A binder for this HTH cro/C1-type domain-containing protein faces a mixed chemical problem. The site spans two helices and the loop between them, where hydrophobic side chains lie among acidic and basic ones, so covering the former means finding partners for the latter. All structures and binding effects here are computed predictions, not experimental findings.

The target sequence is: MKNRVKEFRIEYGITQQELADKVSVSSRTIISLEKQKYNPSVLLAYKIASVFNLSIEETFIFDEDDK

The starting antibody Fv is: VH: QVQLVQSGAEVKKPGESLKISCKGSGYDFAKYQVGWVRQKPGKGLEWVGIIDLKYDQIRYSPSFQGLVTFSADKSSSTAYLQWSSLQASDTAIYYCARFVLLGSELAIDVWGQGTTVTVSS VL: QSVLTQPPSASGTPGQRVTISCSGGSSNIGSNGVNWYQQLPATAPKLLIYNNNKRPSGVSDRFSGSKSGTSASLAISGLQSVDEADYFCAALDDKSYQELFGGGTKLTVL

Computed backbone of the complex, before any changes:
């Protein structure tokens, strides 16, 4: 599963640690997400999308291999 | 044509206040970040910070935290950089800049012409 | 103070190829695209290269950029006297959310 978390974080103007704090995870988790190396839980995906006032589907990209 | 036009040069004394302006035209001003960049005489470029007009966020470089204030008036497409008490070390050219995502990476695609601020006794 | 490292000067003769290096760290050049800005004498900077190796419309293909790890390079082929300027690399730092600039390289065309 790919994601646009880095793009929206940069547009929102915050650090990886600040995003991590907002969604109650470690900054290592955010770093791994932005490197496309981590598939979040549905709850974490929702929390991150909500920081940017976006849907999960706007923030996380599902392809045929994810189905 | 996308442009950033800055207010004219300023000559000030230490302790005086100052507010300089940056007017954007040719684009939707309220959707972008406006950044400020300082260049001291004979020196390189220093990031002062940004004001994000889409998300109403302000971020200062740690070196400028508490020393300057950013503001903007979306209706006049104008951003402001302000000092409450100038020091001689504030003598520099101040650029405003439009920060944009180009291919998911942040860059400055448009620069203002710069405002020269001279602070001397 | 988090700045990117550039040589303070570079030089070449007309027609030659010159490179300008830029060194940073894992949270900036290592994680984000590198931009290059050209500042001609007594003018505002302008965007020359973005996202490591991309040229905006109107920038000559004599300018090219590259990145490897935490280092970046700007190359100028077919050097011309009009290329005499200051060149700055820049990258966003993810840990501090700052656009970091290099100290700049003054290019002289001999």
């Amino acid at each position: 599963m790919k994601n646009r978390v880095k793009e929206f974080r940069i547009e929102y103007g915050i650090t990886q640690q600040e995003l991590a704090d907002k969604v109650s995870v470690s900054s290592r988790t955010i770093i791994s997400l932005e490197k496309q190396k981590y598939n979040p839980s549905v709850l974490l995906a929702y929390k991150i999308a909500s920081v940017f006032n976006l849907s999960i589907e706007e923030t996380f990209i599902f392809d045929e291999d994810d189905k | 044509q996308v442009q950033l036009v800055q207010s004219g040069a300023e000559v000030k004394k230490p302790g005086e206040s100052l507010k300089i302006s940056c007017k954007g035209s040719g684009y939707d001003f309220a959707k972008y970040q406006v950044g400020w960049v300082r260049q001291k005489p004979g020196k390189g470029l220093e990031w002062v910070g940004i004001i994000d007009l889409k998300y109403d966020q302000i971020r200062y470089s740690p070196s400028f935290q508490g020393l300057v204030t950013f503001s903007a008036d979306k209706s006049s497409s104008t951003a402001y950089l302000q000092w409450s008490s100038l020091q001689a070390s504030d003598t520099a050219i101040y650029y405003c800049a439009r920060f944009v995502l180009l291919g998911s990476e942040l860059a400055i695609d448009v620069w203002g012409q710069g405002t020269t601020v001279t602070v001397s006794s | 103070q988090s700045v990117l490292t550039q040589p303070p000067s570079a030089s070449g003769t007309p027609g030659q190829r010159v490179t300008i290096s830029c060194s940073g760290g894992s949270s900036n050049i290592g994680s984000n695209g590198v931009n290059w800005y050209q500042q001609l004498p007594a003018t505002a900077p302008k965007l020359l290269i973005y996202n490591n190796n991309k040229r905006p419309s109107g920038v000559s293909d004599r300018f090219s950029g590259s990145k490897s790890g935490t280092s970046a390079s700007l190359a100028i082929s077919g050097l011309q006297s009009v290329d005499e300027a200051d060149y700055f690399c820049a990258a966003l730092d993810d840990k501090s959310y700052q656009e970091l600039f290099g100290g700049g390289t003054k290019l002289t065309v001999l």

The prefixes H: and L: mark the binder's heavy and light chains, and unprefixed residues belong to the target. Numbering runs sequentially along each chain. Each trial makes one or more swaps in the parent sequence, meaning the best design so far.

In CDR-L3, L:Asp94 forms a salt bridge with Arg9, packs against Gln16 with a backbone hydrogen bond, and lies near the like-charged Glu34. Is L:D94S a predicted improvement or a regression? A regression, so the parent sequence stands. The variant has no reliable pose, perhaps because this design depends on the salt bridge.

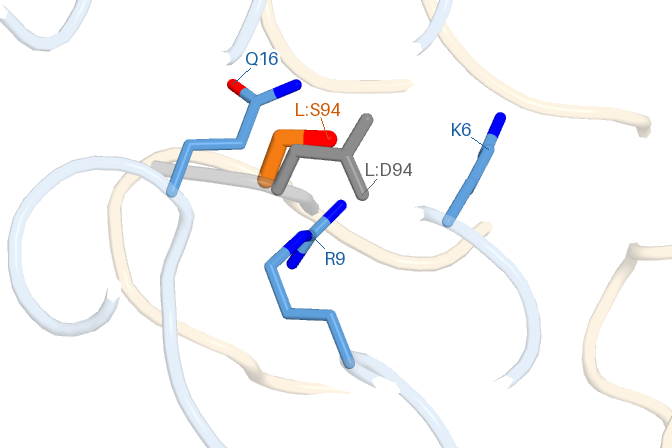
L:D94S is shown near Lys6, Arg9 and Gln16, with the old side chain gray, the new one orange and target residues blue. Dashes in these pictures mark polar contacts in a single prediction; the description keeps to bonds found in a majority of the models.

H:Arg59 in CDR-H2 pairs with Glu18 and hydrogen-bonds to the Gly13 backbone, while L:Ser96 grazes Thr15. How does H:R59F + L:S96G affect predicted recognition? Recognition suffers, and the swaps are dropped. No dependable pose emerges. Phenylalanine cannot make either of arginine's polar bonds, though glycine may also loosen CDR-L3.

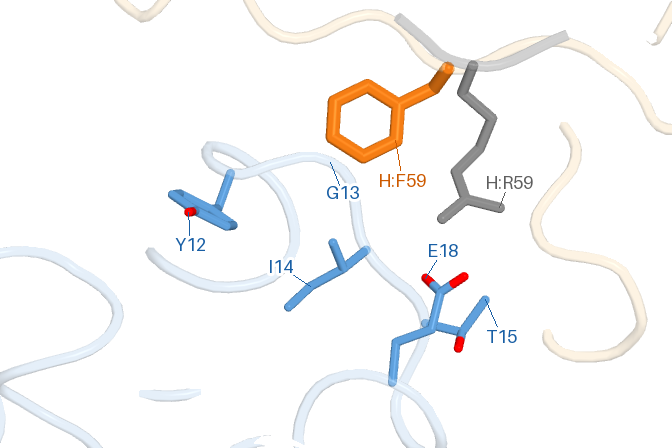
H:R59F, laid onto the parent's pose, is shown with Gly13, Thr15 and Glu18.

H:Ser104 in CDR-H3 brushes Glu7. L:Tyr97 in CDR-L3 lies against Ile10, Gly13 and Ile14 and hydrogen-bonds to the Ile10 backbone. Would H:S104G + L:Y97F be a predicted gain or a loss? Neither, and the parent sequence stays. Phenylalanine keeps the packing without the hydrogen bond, glycine makes no steady contact, and H:Glu105 gains a salt bridge with Lys6. The hydroxyl may be dispensable, or the new bridge may offset its loss.

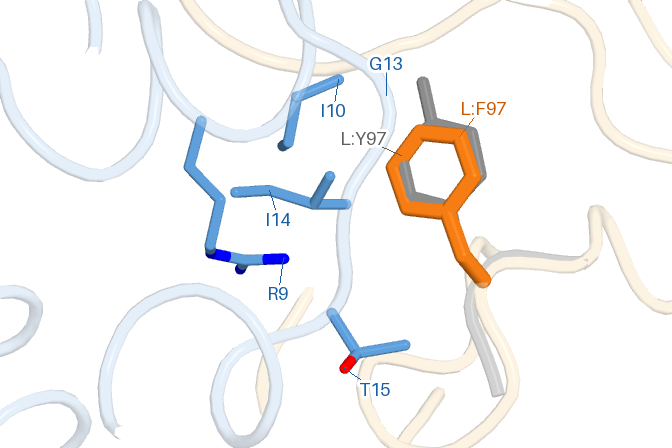
L:Y97F is shown beside Ile10, Gly13 and Ile14.

H:Leu106 in CDR-H3 packs against Ile10, as L:Tyr97 does. Is H:L106N + L:Y97L likely to strengthen binding? No, it is predicted to weaken it greatly and is discarded. The model finds no convincing pose. Adding a polar amide and removing a ring probably strips hydrophobic cover from Ile10.

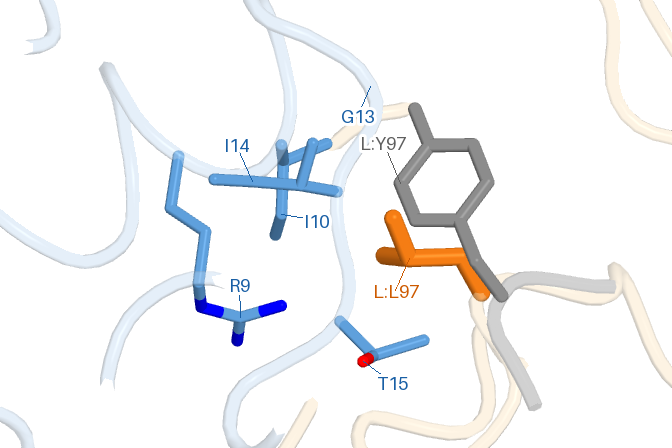
L:Y97L is shown with Ile10, Gly13 and Ile14.

L:Leu92 in CDR-L3 joins H:Leu106 in contacting Ile10. Does H:L106W + L:L92V disrupt the modelled association? Yes, severely, and neither swap is kept. The pose becomes uncertain. Both replacements are hydrophobic, which suggests that shape matters too: tryptophan may crowd Ile10, or valine may fall short of it.

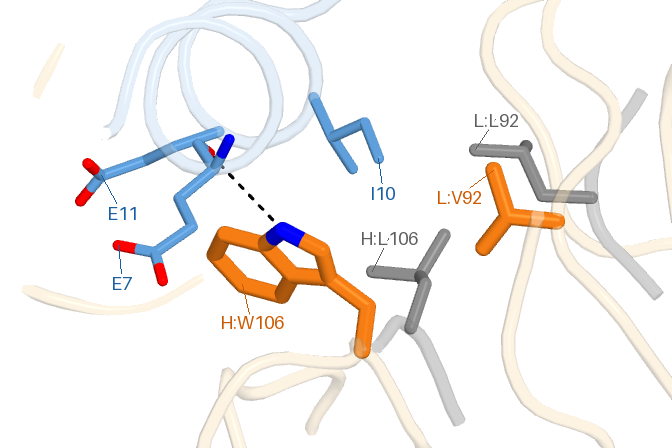
H:L106W + L:L92V is shown around Glu7, Ile10 and Glu11.

H:Gln57 in CDR-H2 makes only glancing contact with Tyr12. Would ordering H:Q57K give a better binder? Yes, by prediction, and it becomes the parent sequence. Lysine packs against Tyr12, probably because its longer aliphatic stem can lie along the ring.

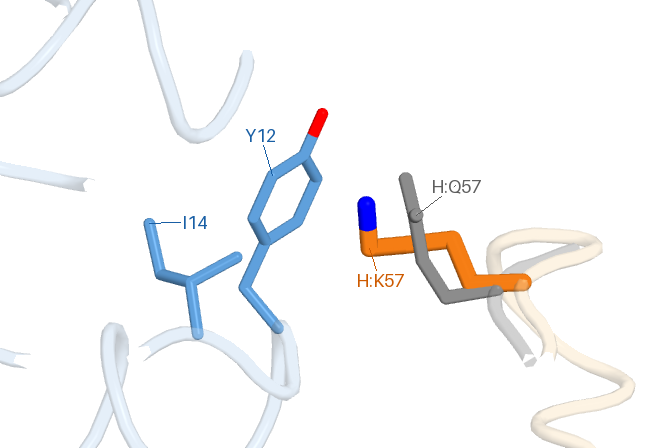
H:Q57K is shown next to Tyr12 and Ile14.

H:Arg59 bonds to Glu18 and the Gly13 backbone, while L:Lys95 in CDR-L3 skims Thr15. Is H:R59N + L:K95T a computed improvement or a regression? A large regression, so it is set aside. No reliable pose is found. Asparagine is short and neutral, making the loss of the Glu18 salt bridge a plausible cause, although the lysine swap may contribute.

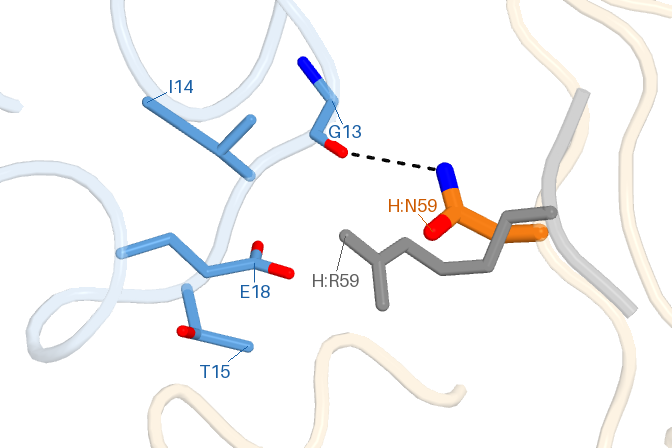
H:R59N is shown with Gly13, Thr15 and Glu18.

H:Tyr55 in CDR-H2 rests on Glu11 and Tyr12, and L:Asp94 engages Arg9 and Gln16. What does H:Y55H + L:D94S do to predicted recognition? Recognition improves, and both swaps are carried forward. Histidine retains the packing and adds a hydrogen bond to the Glu11 backbone. Serine hydrogen-bonds to Arg9, keeps the Gln16 contacts and removes the like charge near Glu34, while H:Glu105 pairs with Lys6. Since L:D94S alone fared worse in the starting design, its effect seems to depend on context, perhaps on support from H:His55 or H:Lys57.

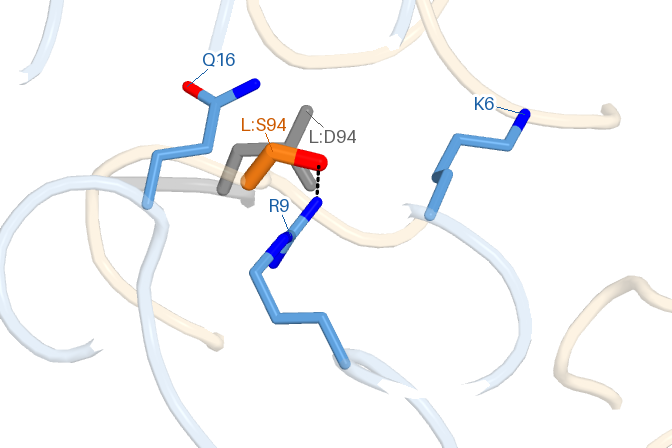
L:D94S is shown with Lys6, Arg9 and Gln16.

H:Asp52 in CDR-H2 lightly touches Glu11 and Tyr12, H:Ser104 now packs against and hydrogen-bonds to Glu7, and L:Ser96 grazes Thr15. Would H:D52V + H:S104G + L:S96T be a predicted gain or a loss? A gain, and all three enter the parent sequence. The new residues touch the target only lightly, with valine also reaching Gly13, but H:Gln33 in CDR-H1 gains hydrogen bonds to the Ile10 and Glu11 backbones. Removing an acid near Glu11 may help, though no single swap can be credited.

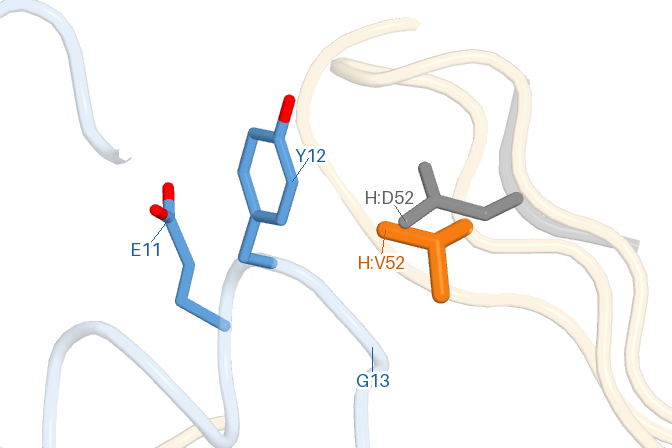
H:D52V is shown near Glu11, Tyr12 and Gly13.

H:Leu101 in CDR-H3 lies across Glu7, Ile10 and Glu11, and L:Asn32 in CDR-L1 hydrogen-bonds to Lys6. Is H:L101Q + L:N32S likely to strengthen binding? No, the model predicts weaker binding, and the pair is dropped. Glutamine bonds to the Glu7 backbone but no longer packs on Glu11, serine only brushes Lys6, and H:Gln33 loses its Glu11 bond. The new hydrogen bond apparently cannot repay these losses.

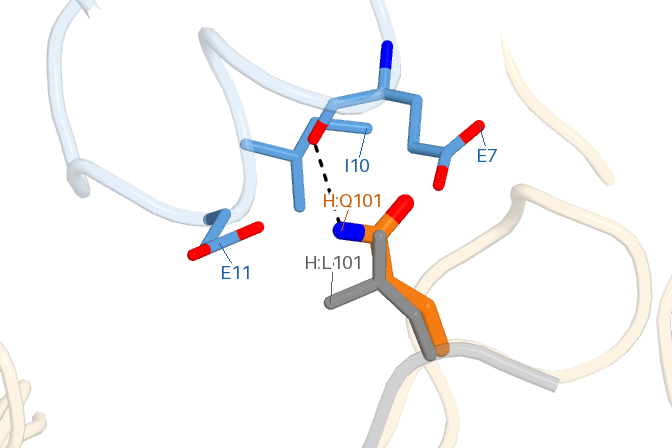
H:L101Q is shown against Glu7, Ile10 and Glu11.

L:Lys95 sits in light contact with Thr15 and Gln16. Does L:K95S disrupt the predicted association? No, it is essentially unaffected, and the parent sequence is retained. Serine makes the same faint contacts, suggesting that this position contributes little.

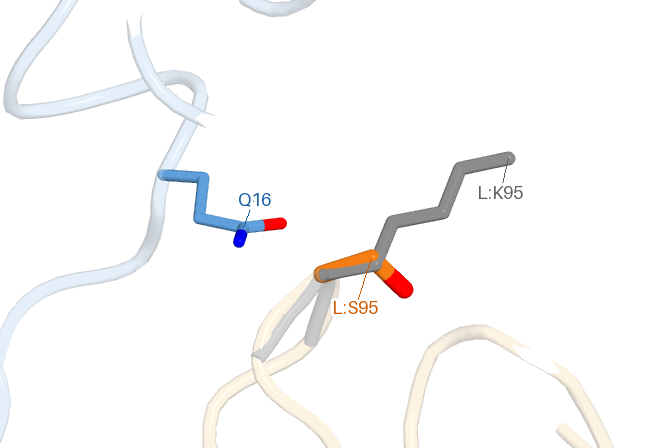
L:K95S is shown beside Gln16.

L:Leu92 packs against Ile10. Would ordering L:L92F give a better binder? No, a worse one is expected, so leucine stays. Phenylalanine still meets Ile10, and H:Lys57 gains packing on Gly13 and Ile14, but H:Gln33 and H:His55 lose their hold on Glu11. The bulkier ring probably shifts how the whole binder sits.

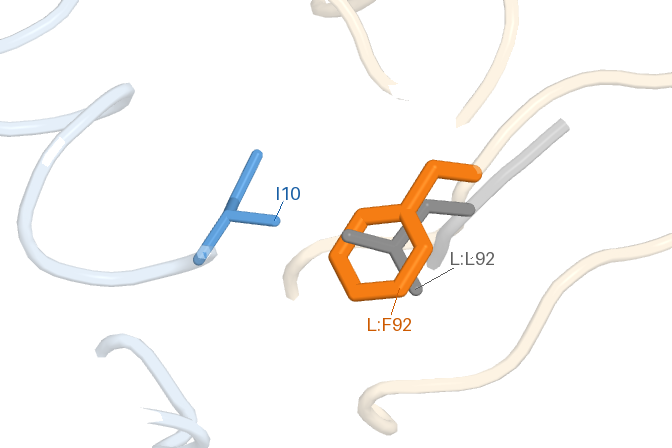
L:L92F is shown with Ile10.

H:Lys57 lies on Tyr12 near the like-charged Lys22, L:Thr96 skims Thr15, and L:Tyr97 covers Ile10, Gly13 and Ile14. Is H:K57I + L:T96S + L:Y97E a predicted improvement or a regression? A large regression, and none is adopted. Isoleucine and serine keep their predecessors' contacts. Glutamate pairs with Arg9 and packs on Thr15, leaving the hydrophobic patch, while H:His55 loses Glu11 and L:Ser94 loses its Arg9 bond. A salt bridge seems a poor substitute for the ring.

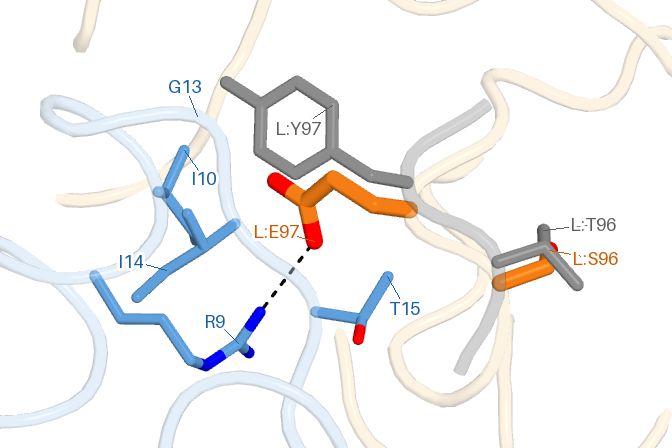
L:Y97E + L:T96S is shown with Arg9, Ile10, Gly13, Ile14 and Thr15.

H:His55 bonds to Glu11 and packs on it and Tyr12, H:Leu101 spans Glu7, Ile10 and Glu11, and L:Asn32 bonds to Lys6. How does H:H55W + H:L101R + L:N32D affect modelled recognition? Recognition suffers badly, leaving the parent sequence unchanged. No trustworthy pose remains. The new charges look complementary to the nearby target residues, but arginine and tryptophan may be too bulky.

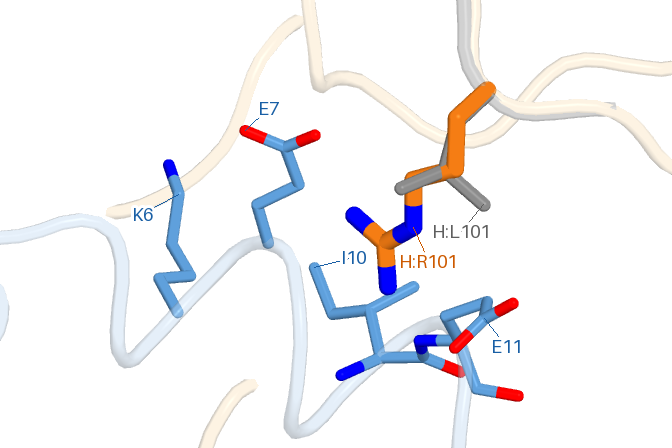
H:L101R, laid onto the parent's pose, is shown with Glu7, Ile10 and Glu11.

H:Gly103 in CDR-H3 has no steady contact, L:Ser94 bonds to Arg9 and Gln16, and L:Tyr97 covers Ile10, Gly13 and Ile14. Would H:G103S + L:S94D + L:Y97L be a predicted gain or a loss? A large loss, so it goes no further. H:Ser103 finds no partner, and aspartate restores the Arg9 salt bridge but loses the Gln16 backbone bond. Leucine keeps Gly13 and Ile14 but misses Ile10, while H:His55 and H:Leu101 lose Glu11. The missing ring is again a suspect, though not isolated.

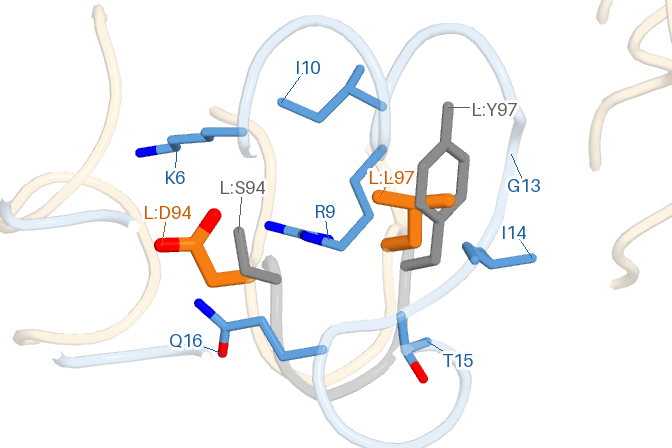
L:Y97L + L:S94D is shown with Arg9, Ile10, Gly13, Ile14 and Gln16.

H:Leu101 rests on the helix bearing Glu7, Ile10 and Glu11. Is H:L101G likely to strengthen binding? No, predicted binding is far weaker, and leucine is retained. Glycine makes no lasting contact. This lone swap suggests that leucine's packing is important, although added loop flexibility could also matter.

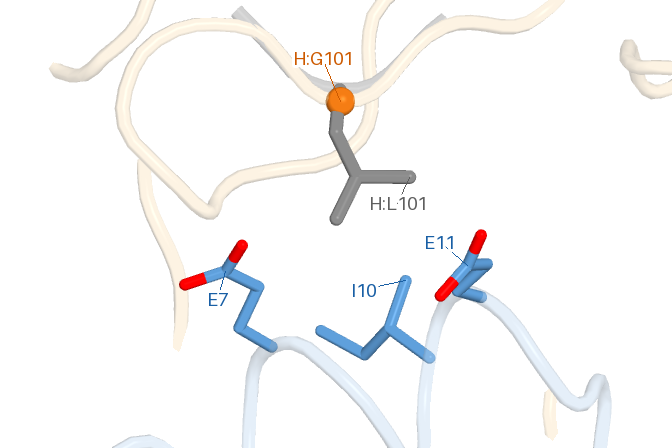
H:L101G is shown with Glu7, Ile10 and Glu11.

L:Leu92 forms part of the cover over Ile10. Does L:L92T disrupt the computed association? Yes, greatly, and the parent sequence stands. Threonine has no steady target contact, and H:Gln33 loses its Glu11 bond. With threonine apparently too short and polar, and phenylalanine too large, leucine seems the closest fit.

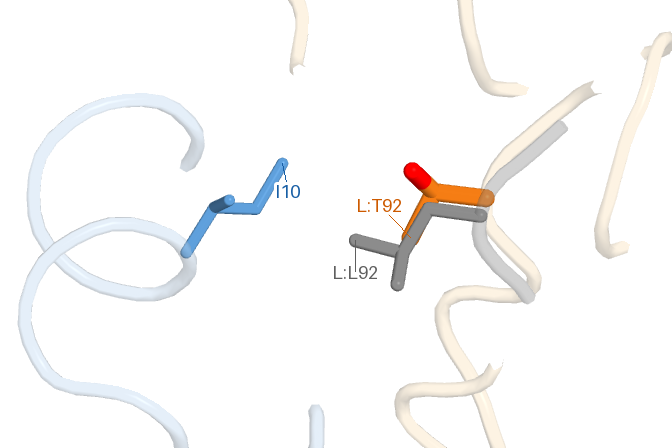
L:L92T is shown near Ile10.

The best design carries H:D52V + H:Y55H + H:Q57K + H:S104G + L:D94S + L:S96T. It is predicted to bind far better than the starting design, with a confidently modelled interface.

Its sequence is: VH: QVQLVQSGAEVKKPGESLKISCKGSGYDFAKYQVGWVRQKPGKGLEWVGIIVLKHDKIRYSPSFQGLVTFSADKSSSTAYLQWSSLQASDTAIYYCARFVLLGGELAIDVWGQGTTVTVSS VL: QSVLTQPPSASGTPGQRVTISCSGGSSNIGSNGVNWYQQLPATAPKLLIYNNNKRPSGVSDRFSGSKSGTSASLAISGLQSVDEADYFCAALDSKTYQELFGGGTKLTVL

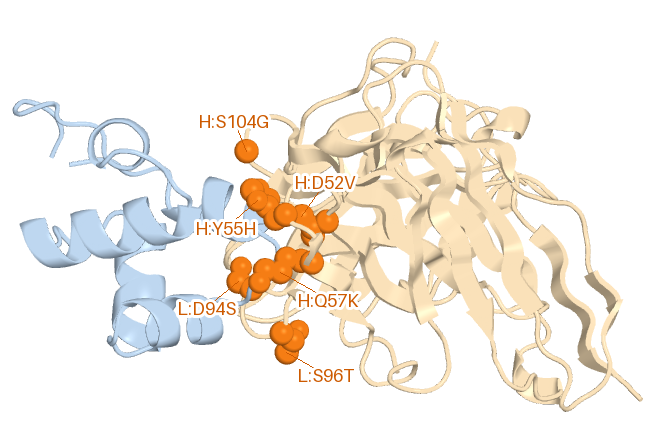
The final complex shows the target in pale blue, the binder in pale orange and the side chains that differ from the start as orange spheres.

The predictions favor a well-fitted hydrophobic cover over Ile10, made of H:Leu101, H:Leu106, L:Leu92 and an aromatic ring at L:97 that also reaches Gly13 and Ile14. The evidence is most direct for H:101 and L:92, which are tested alone.

Around that core, they favor polar partners: H:Gln33, H:Lys54 and H:His55 for Glu11, H:Arg59 for Glu18 and the Gly13 backbone, and H:Glu105, L:Ser31 and L:Asn32 for Lys6. Tyr12 suits the long stem of H:Lys57. L:Ser94 serves Arg9 and Gln16 in the final context, while L:95 tolerates a small side chain.

They argue against shrinking, enlarging or adding polarity to the core leucines, replacing H:Arg59, or giving up the ring at L:97, even for a new salt bridge.